Nanobody edits against a bacterial DUF721 domain-containing protein

The target is a bacterial DUF721 domain-containing protein, with the sequence: MRSLRELLERAAPPGVLEAARVLQAWEKVAGEDGLRADAEYRSGRLVLSASTSADAQELALRSESLRRRVNQHLGAEVVRELRVRSGTAR

The starting nanobody, numbered sequentially like the target, is: QVQLVESGGGSVQAGGSLRLSCAASGVTFSIFNMGWFRQAPGKQREFVAAILWSDGSPYYADSVKGRFTITRDNAKNTMYLQMDSLKPEDTAVYYCNALILDRGGALHQYWGQGTQVTVSS

In silico complex, binder last:
């Protein structure tokens, strides 16, 4: 099976590959918990954007737990900071 | 504010066809890729297909190869999923996904709200 991971590894510049791996790990964690949020990653910082203030509060309360679970899927302490904001940001 | 808008979902009998569209608006950076995921009731979301934006190279999950075709219209920031030879197993909510690379090297991931596809036997 060709996967999204294979596409990203084939086509992504080296600096982008880490971001792609982090976002993939986030999707696994989000899927386990039934969460949806837009996400962005750069240089150890993962930012989640929830569509409502209530969803943002829920994510923020769990932010440290979510950060640890994302890093567990990655096998290393890659995400050093997880932040949450309200709205469908870019 | 990037927004992804899906369309084209609906109900069809097994063996039929549907075409999904996803238009990306508010994109001020480079689209790296776009793709489709699906989620059936009680199951985890699974990858269906993706298209690399730079050259249009398509990628498919094994379960849909030969039946689904992903394409893009670069000028309209829109991708399409032609779904042929549909099976009841294809019944799911289909979600548009986009990865957008900004100038500062951040990778942004966006989701659409989903469109229902129902395939009756």
């Amino acid at each position: 099976m060709r996967s999204l991971r294979e596409l990203l590894e084939r086509a992504a510049p080296p600096g982008v590959l880490e971001a792609a791996r982090v976002l993939q790990a986030w999707e696994k964690v989000a899927g386990e918990d039934g969460l949806r949020a837009d996400a962005e990653y750069r240089s150890g910082r993962l930012v989640l954007s929830a569509s409502t203030s209530a969803d943002a509060q829920e994510l923020a309360l769990r932010s440290e737990s979510l950060r640890r679970r994302v890093n567990q899927h990655l096998g290393a302490e890659v995400v050093r900071e997880l932040r949450v904001r309200s709205g469908t940001a870019r | 504010q990037v927004q992804l808008v899906e369309s084209g979902g609906g109900s069809v009998q097994a063996g039929g066809s549907l075409r999904l569209s996803c238009a990306a608006s508010g994109v001020t950076f480079s689209i790296f890729n776009m793709g489709w995921f699906r989620q059936a009731p009680g199951k985890q979301r699974e990858f269906v297909a993706a298209i690399l934006w730079s050259d249009g190279s398509p990628y498919y999950a094994d379960s849909v190869k030969g039946r689904f075709t992903i394409t893009r219209d670069n000028a309209k920031n829109t991708m399409y999923l032609q779904m042929d030879s549909l099976k009841p197993e294809d019944t799911a909510v289909y979600y548009c996904n986009a990865l957008i690379l900004d100038r500062g090297g951040a990778l942004h991931q966006y989701w659409g709200q989903g469109t229902q596809v129902t395939v009756s036997s």

All structures and binding effects described here are computed, and none has been measured.

The first candidate changes the binder's L to K at position 107, in the CDR3 loop, and is predicted to bind far more weakly. The leucine lies against the target's helical residues V16, A19, A20 and L23, while its backbone hydrogen bonds with that of target Y41. The lysine version cannot be placed reliably, plausibly because a charge is costly to bury in such a nonpolar patch. The starting design stands.

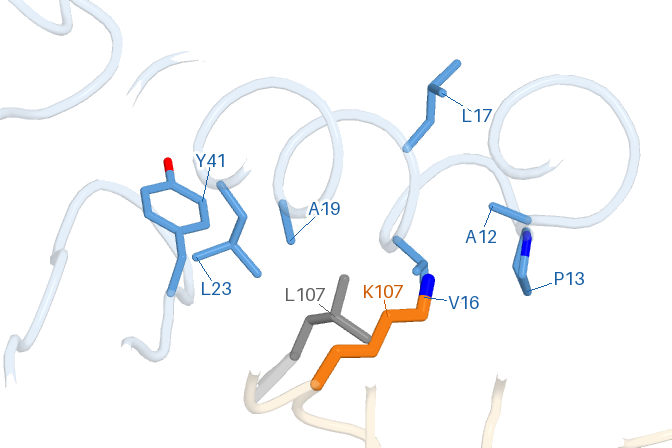
L to K at position 107, laid onto the earlier pose near target V16, A19, L23 and Y41, with the old side chain gray, the new one orange and target residues blue. Here and below, any dashes link polar atoms that lie close in one sampled model; the text follows the consensus of the predictions, so the two can differ.

Next come L to M at position 52, in CDR2, and G to F at position 105, in CDR3. This candidate is predicted to bind more weakly. Binder L52 rests on target L7 and A11, and binder G105 only grazes target Y41 and R42. The edited binder has no dependable pose, so neither edit can be blamed individually, and both are dropped.

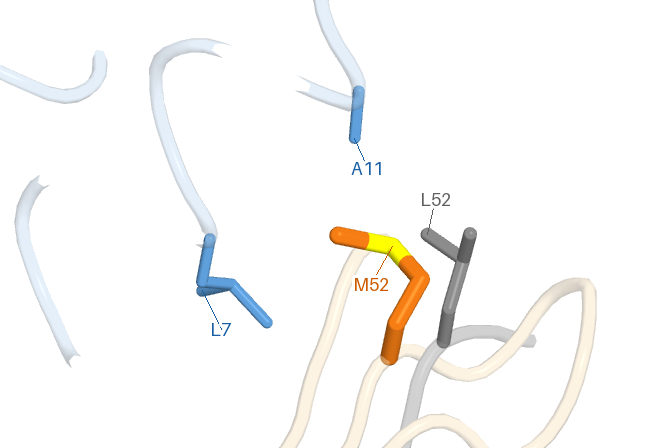
L to M at position 52, with target L7 and A11.

With L to A at position 52 alone, predicted binding is about the same. Alanine loses target A11 and hardly reaches L7, while contact with target V16 passes from binder L107 to F32. Since most of the side chain can go without a clear cost, this contact seems to contribute little. The starting design remains the best so far.

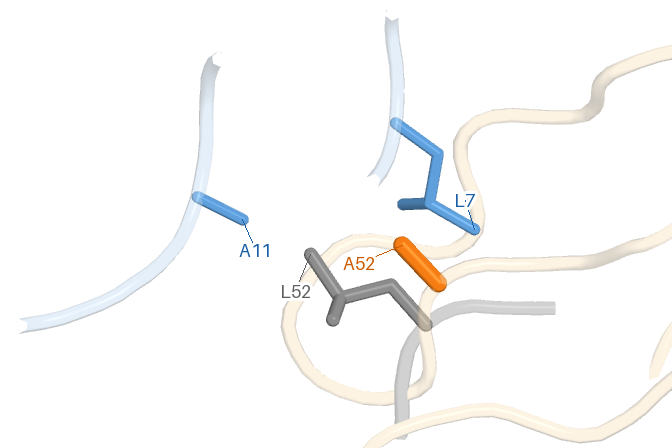
L to A at position 52, beside target L7 and A11.

The next candidate combines F to K at position 32, in CDR1, with Q to L at position 109, in CDR3. It is predicted to bind far more tightly. Leucine keeps the glutamine's backbone hydrogen bonding with target A39 and adds a nonpolar contact with target L23. At position 32, phenylalanine touches target L8, A11 and A12, whereas lysine retains only A11. Elsewhere, binder R45 gains a hydrogen bond to the backbone of target E27, and binder L101 and L107 lose target V16. The new leucine pairing is an appealing explanation, but this comparison cannot separate the edits. Both carry forward into the best design so far.

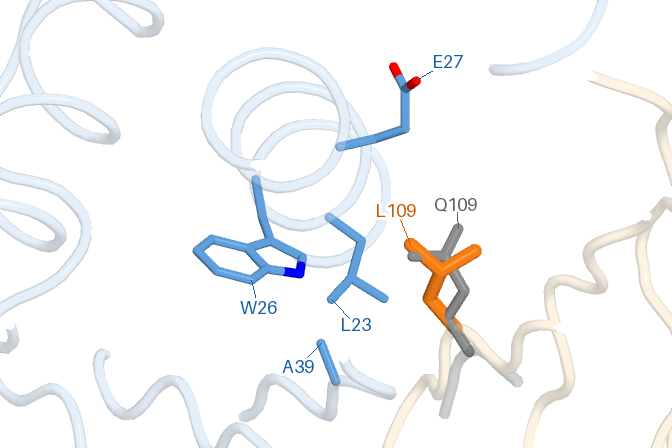
Q to L at position 109, with target L23, W26, E27 and A39.

Changing L to Y at position 107 gives a candidate predicted to bind far more weakly. Tyrosine keeps the backbone pairing with target Y41, but touches G15, V16 and A19 where leucine touches A19, A20 and L23. The whole binder shifts, and although new hydrogen bonds form elsewhere, binder F37 loses target E27 and binder R45 loses its bond to that residue's backbone. The rigid ring probably cannot sit where leucine does. Leucine stays.

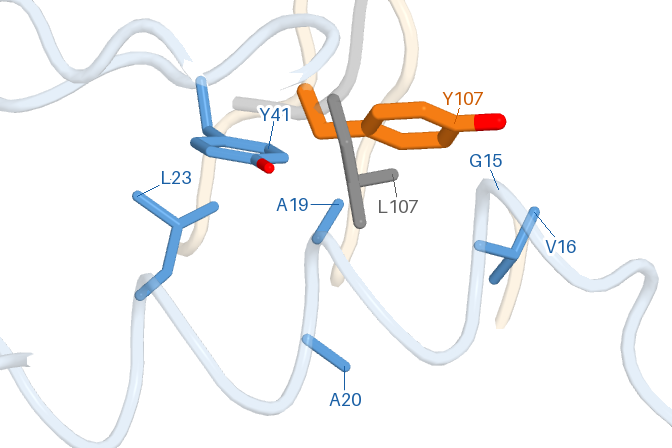
L to Y at position 107, with target G15, V16, A19, A20, L23 and Y41.

H to P at position 108 is then paired with L to F at position 109, and the prediction is much weaker binding. In the best design so far, binder H108 leans on target E40 and binder L109 on target L23, but the candidate yields no trustworthy arrangement. Proline may distort a stretch of backbone that pairs with the target's strand, or phenylalanine may crowd L23. Neither edit is kept.

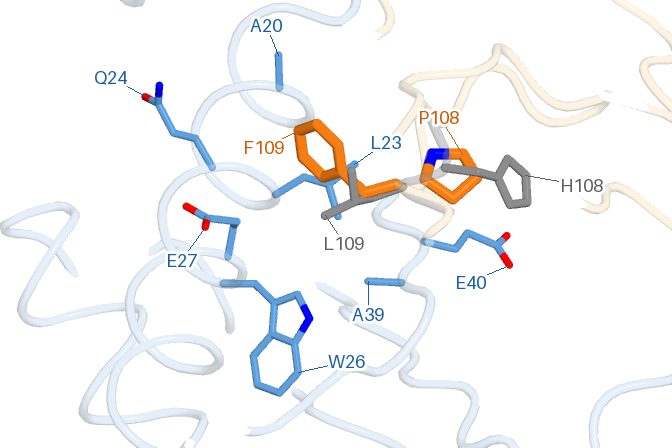
H to P at position 108 and L to F at position 109, laid onto the earlier pose near target L23, A39 and E40.

A candidate with A to S at position 106 and L to M at position 107 is predicted to bind more tightly. Alanine touches target E40 and R42; serine gives up R42 but hydrogen bonds to E40, a natural partner for a hydroxyl. Methionine preserves the pairing with target Y41 and the contacts with A19 and L23, exchanging A20 for V16. Its flexible, nonpolar chain may adapt well to this patch. Binder L99 now reaches target A20 and binder Y95 hydrogen bonds to target R36, while some contacts with target E6, L7 and R10 disappear. The gain belongs to the pair of edits, and this becomes the best design so far.

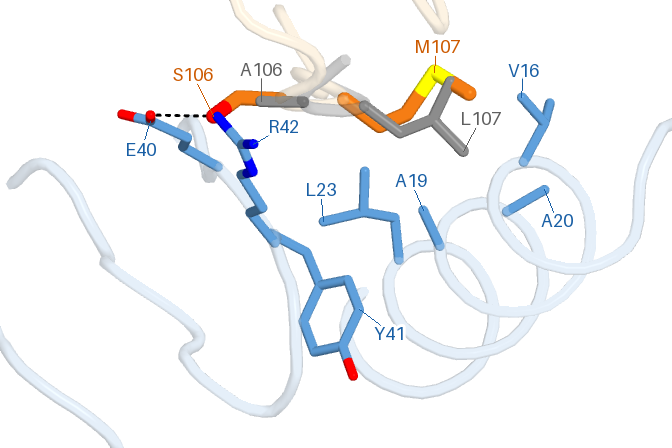
A to S at position 106 and L to M at position 107, with target V16, A19, L23, E40 and Y41.

After L to V at position 109, the binder is predicted to bind far more weakly. Leucine supplies both the contact with target L23 and the backbone pairing with A39, and with valine the placement of the binder becomes uncertain. Valine is also nonpolar, so shape seems to matter: it is shorter and branches next to the backbone, and may fail to reach L23. The edit is discarded.

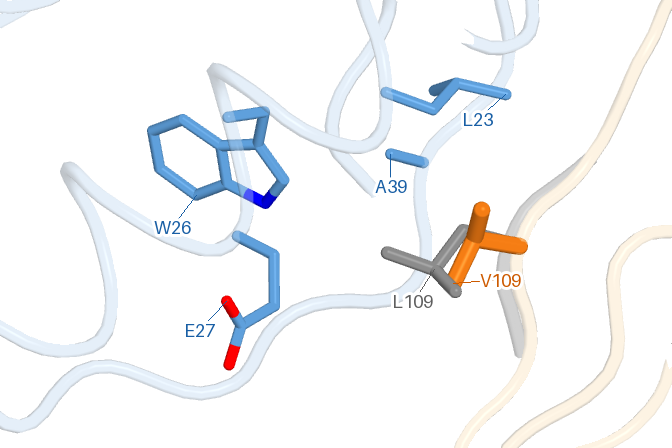
L to V at position 109, with target L23, W26, E27 and A39.

Y to L at position 59, in CDR2, together with G to Y at position 104, in CDR3, leaves predicted binding essentially unchanged. Position 59 trades its contact with target L7 for a faint brush with M1. Position 104 hydrogen bonds to target R42 through its backbone, which tyrosine does just as glycine does. Unless the edits offset each other, neither side chain appears important. The best design so far is unchanged.

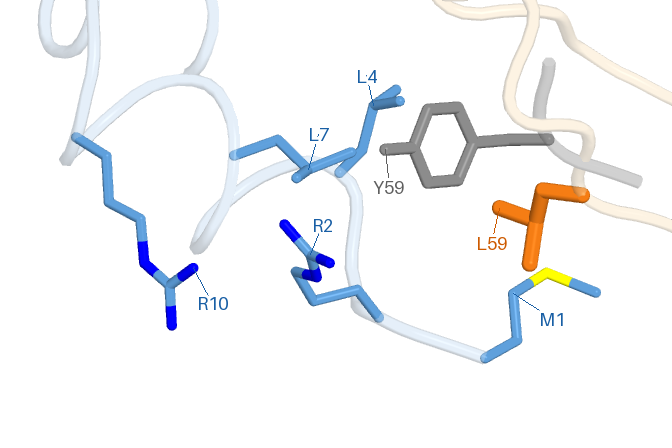
Y to L at position 59, with target M1, R2, L7 and R10.

The following candidate makes the CDR3 edits L to G at position 99 and Y to W at position 110. It is expected to bind far more weakly. Binder L99 covers target A20 and L23, whereas binder Y110 only skims target D38. No reliable pose emerges after the edits. Glycine would strip away nonpolar contact and could loosen the loop, although the bulkier tryptophan may also be responsible. Both are set aside.

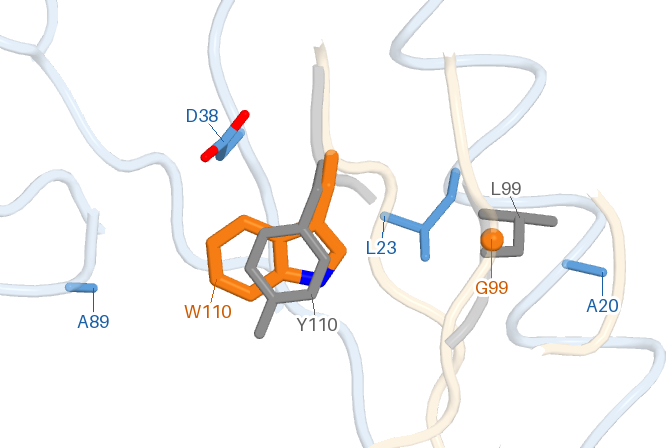
L to G at position 99 and Y to W at position 110, laid onto the earlier pose near target A20, L23 and D38.

Much weaker binding is also predicted for L to D at position 99 with M to L at position 107. The original side chains share target L23, with binder L99 also on A20 and binder M107 on V16 and A19, and the candidate's placement is unresolved. Because earlier designs accommodate leucine at 107, suspicion falls mainly on aspartate, which would bring a charge to the nonpolar helix face. Neither edit carries forward.

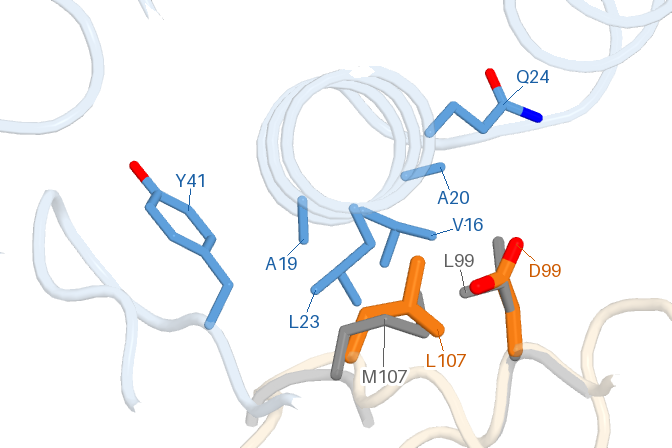
L to D at position 99 and M to L at position 107, laid onto the earlier pose near target V16, A19, A20 and L23.

S to F at position 57, in CDR2, and G to E at position 105 give a candidate predicted to bind far more weakly. Binder S57 is only just in touch with target L7, as is binder G105 with target R42, so these contacts do not explain the loss, and the candidate has no credible pose to inspect. Both candidates that replace G105 fare poorly, hinting that the loop needs glycine's flexibility, but each contains another edit. S57 and G105 are retained.

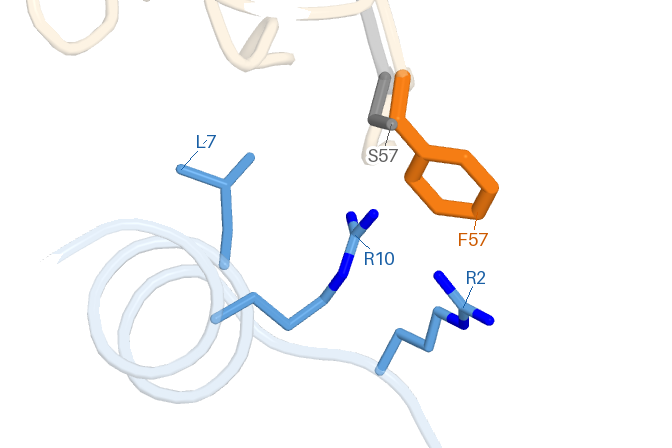
S to F at position 57, with target R2, L7 and R10.

With M to F at position 107, the candidate is predicted to bind far more weakly. Phenylalanine keeps target V16, A19 and the pairing with Y41, but loses L23 and touches G15 instead. The binder moves, again breaking the contact of its F37 and the backbone hydrogen bond of its R45 with target E27. The resemblance to the tyrosine result suggests that the ring itself is the problem, with or without a hydroxyl. Methionine stays.

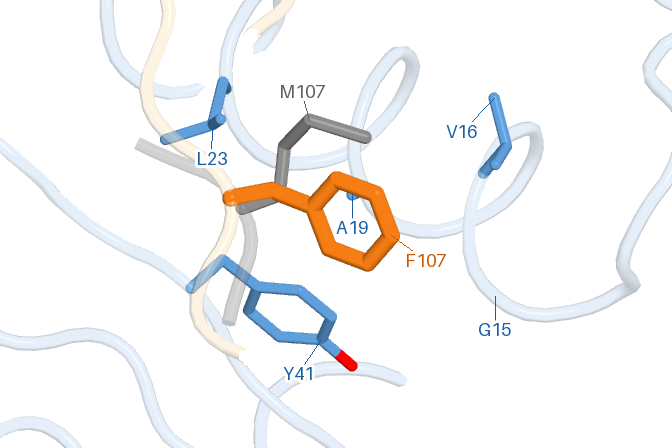
M to F at position 107, with target G15, V16, A19, L23 and Y41.

The edit S to N at position 106 brings a large drop in predicted binding. Asparagine touches target E40 and R42, much as alanine does, but lacks serine's hydrogen bond to E40. Being polar is evidently not enough, and the larger amide may be poorly placed to bond in a space that suits small residues. Serine is kept.

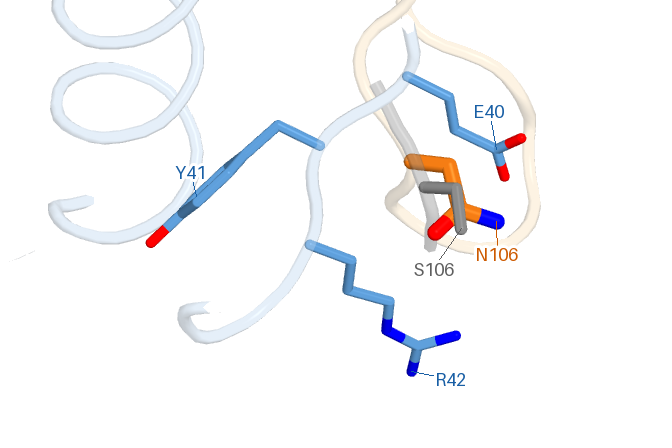
S to N at position 106, with target E40, Y41 and R42.

Combining L to S at position 52 with M to E at position 107 yields a binder predicted to bind far more weakly. Binder L52 touches target L7 and binder M107 lies on target V16, A19 and L23, but the new complex cannot be modelled with confidence. Position 52 tolerates shortening to alanine, while 107 fares badly with lysine, so a charge on the nonpolar patch is the likelier cause. Both edits are dropped.

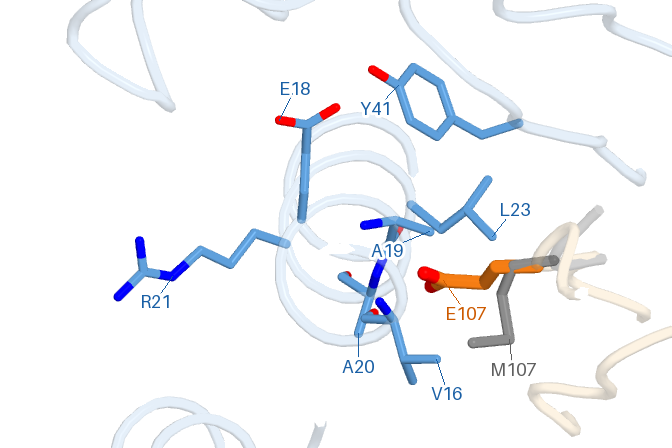
M to E at position 107, laid onto the earlier pose near target V16, A19, L23 and Y41.

The next candidate changes K to F at position 32, restoring the starting residue, and is predicted to bind more tightly. Lysine has no consistent target contact by this stage, whereas phenylalanine settles against target V16 and A20, and binder M107 also gains A20. The ring probably helps cover the nonpolar helix face. This result also suggests that the earlier paired gain comes from leucine at 109, though the surrounding sequence has since changed. This is now the best design so far.

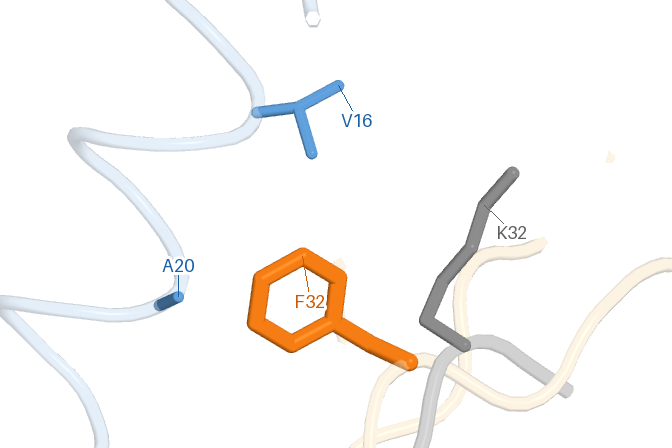
K to F at position 32, with target V16 and A20.

H to F at position 108 makes no appreciable difference to predicted binding. Either ring lies against target E40. Binder D102 is no longer close to the like charge of E40, but that brings no clear benefit. Histidine's polar atoms seem dispensable here, and the edit is not adopted.

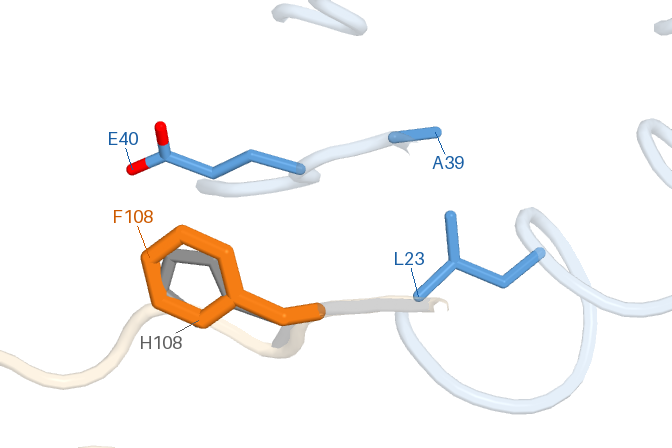
H to F at position 108, with target L23, A39 and E40.

The best design overall is the one with phenylalanine restored at 32, and it is predicted to bind far more tightly than the start, with a confidently modelled interface. Its net edits are A to S at position 106, L to M at position 107 and Q to L at position 109.

Its sequence is: QVQLVESGGGSVQAGGSLRLSCAASGVTFSIFNMGWFRQAPGKQREFVAAILWSDGSPYYADSVKGRFTITRDNAKNTMYLQMDSLKPEDTAVYYCNALILDRGGSMHLYWGQGTQVTVSS

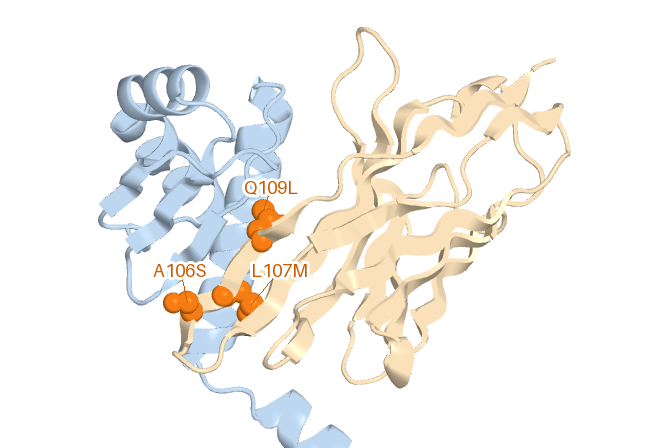
The whole final complex, with the target pale blue, the binder pale orange and the side chains that differ from the start as orange spheres.

The predictions favor a binder whose CDR3 pairs its backbone with target A39 and Y41 while nonpolar side chains cover target V16, A19, A20 and L23. That means methionine or leucine at binder position 107, leucine at 109, phenylalanine at 32 and probably leucine at 99. Serine is favored at 106, where it hydrogen bonds to target E40. The framework adds contacts from binder F37, R45, Y95 and W111 around target E27 and R36, though no candidate edits those residues. Binder positions 52 and 108, and apparently 59 and 104, allow some variation without gain.

The predictions disfavor charges or aromatic rings at 107, valine at 109 and asparagine at 106. On the less certain evidence of paired edits, they also argue against glycine or aspartate at 99, proline at 108, phenylalanine at 109 and replacing glycine at 105.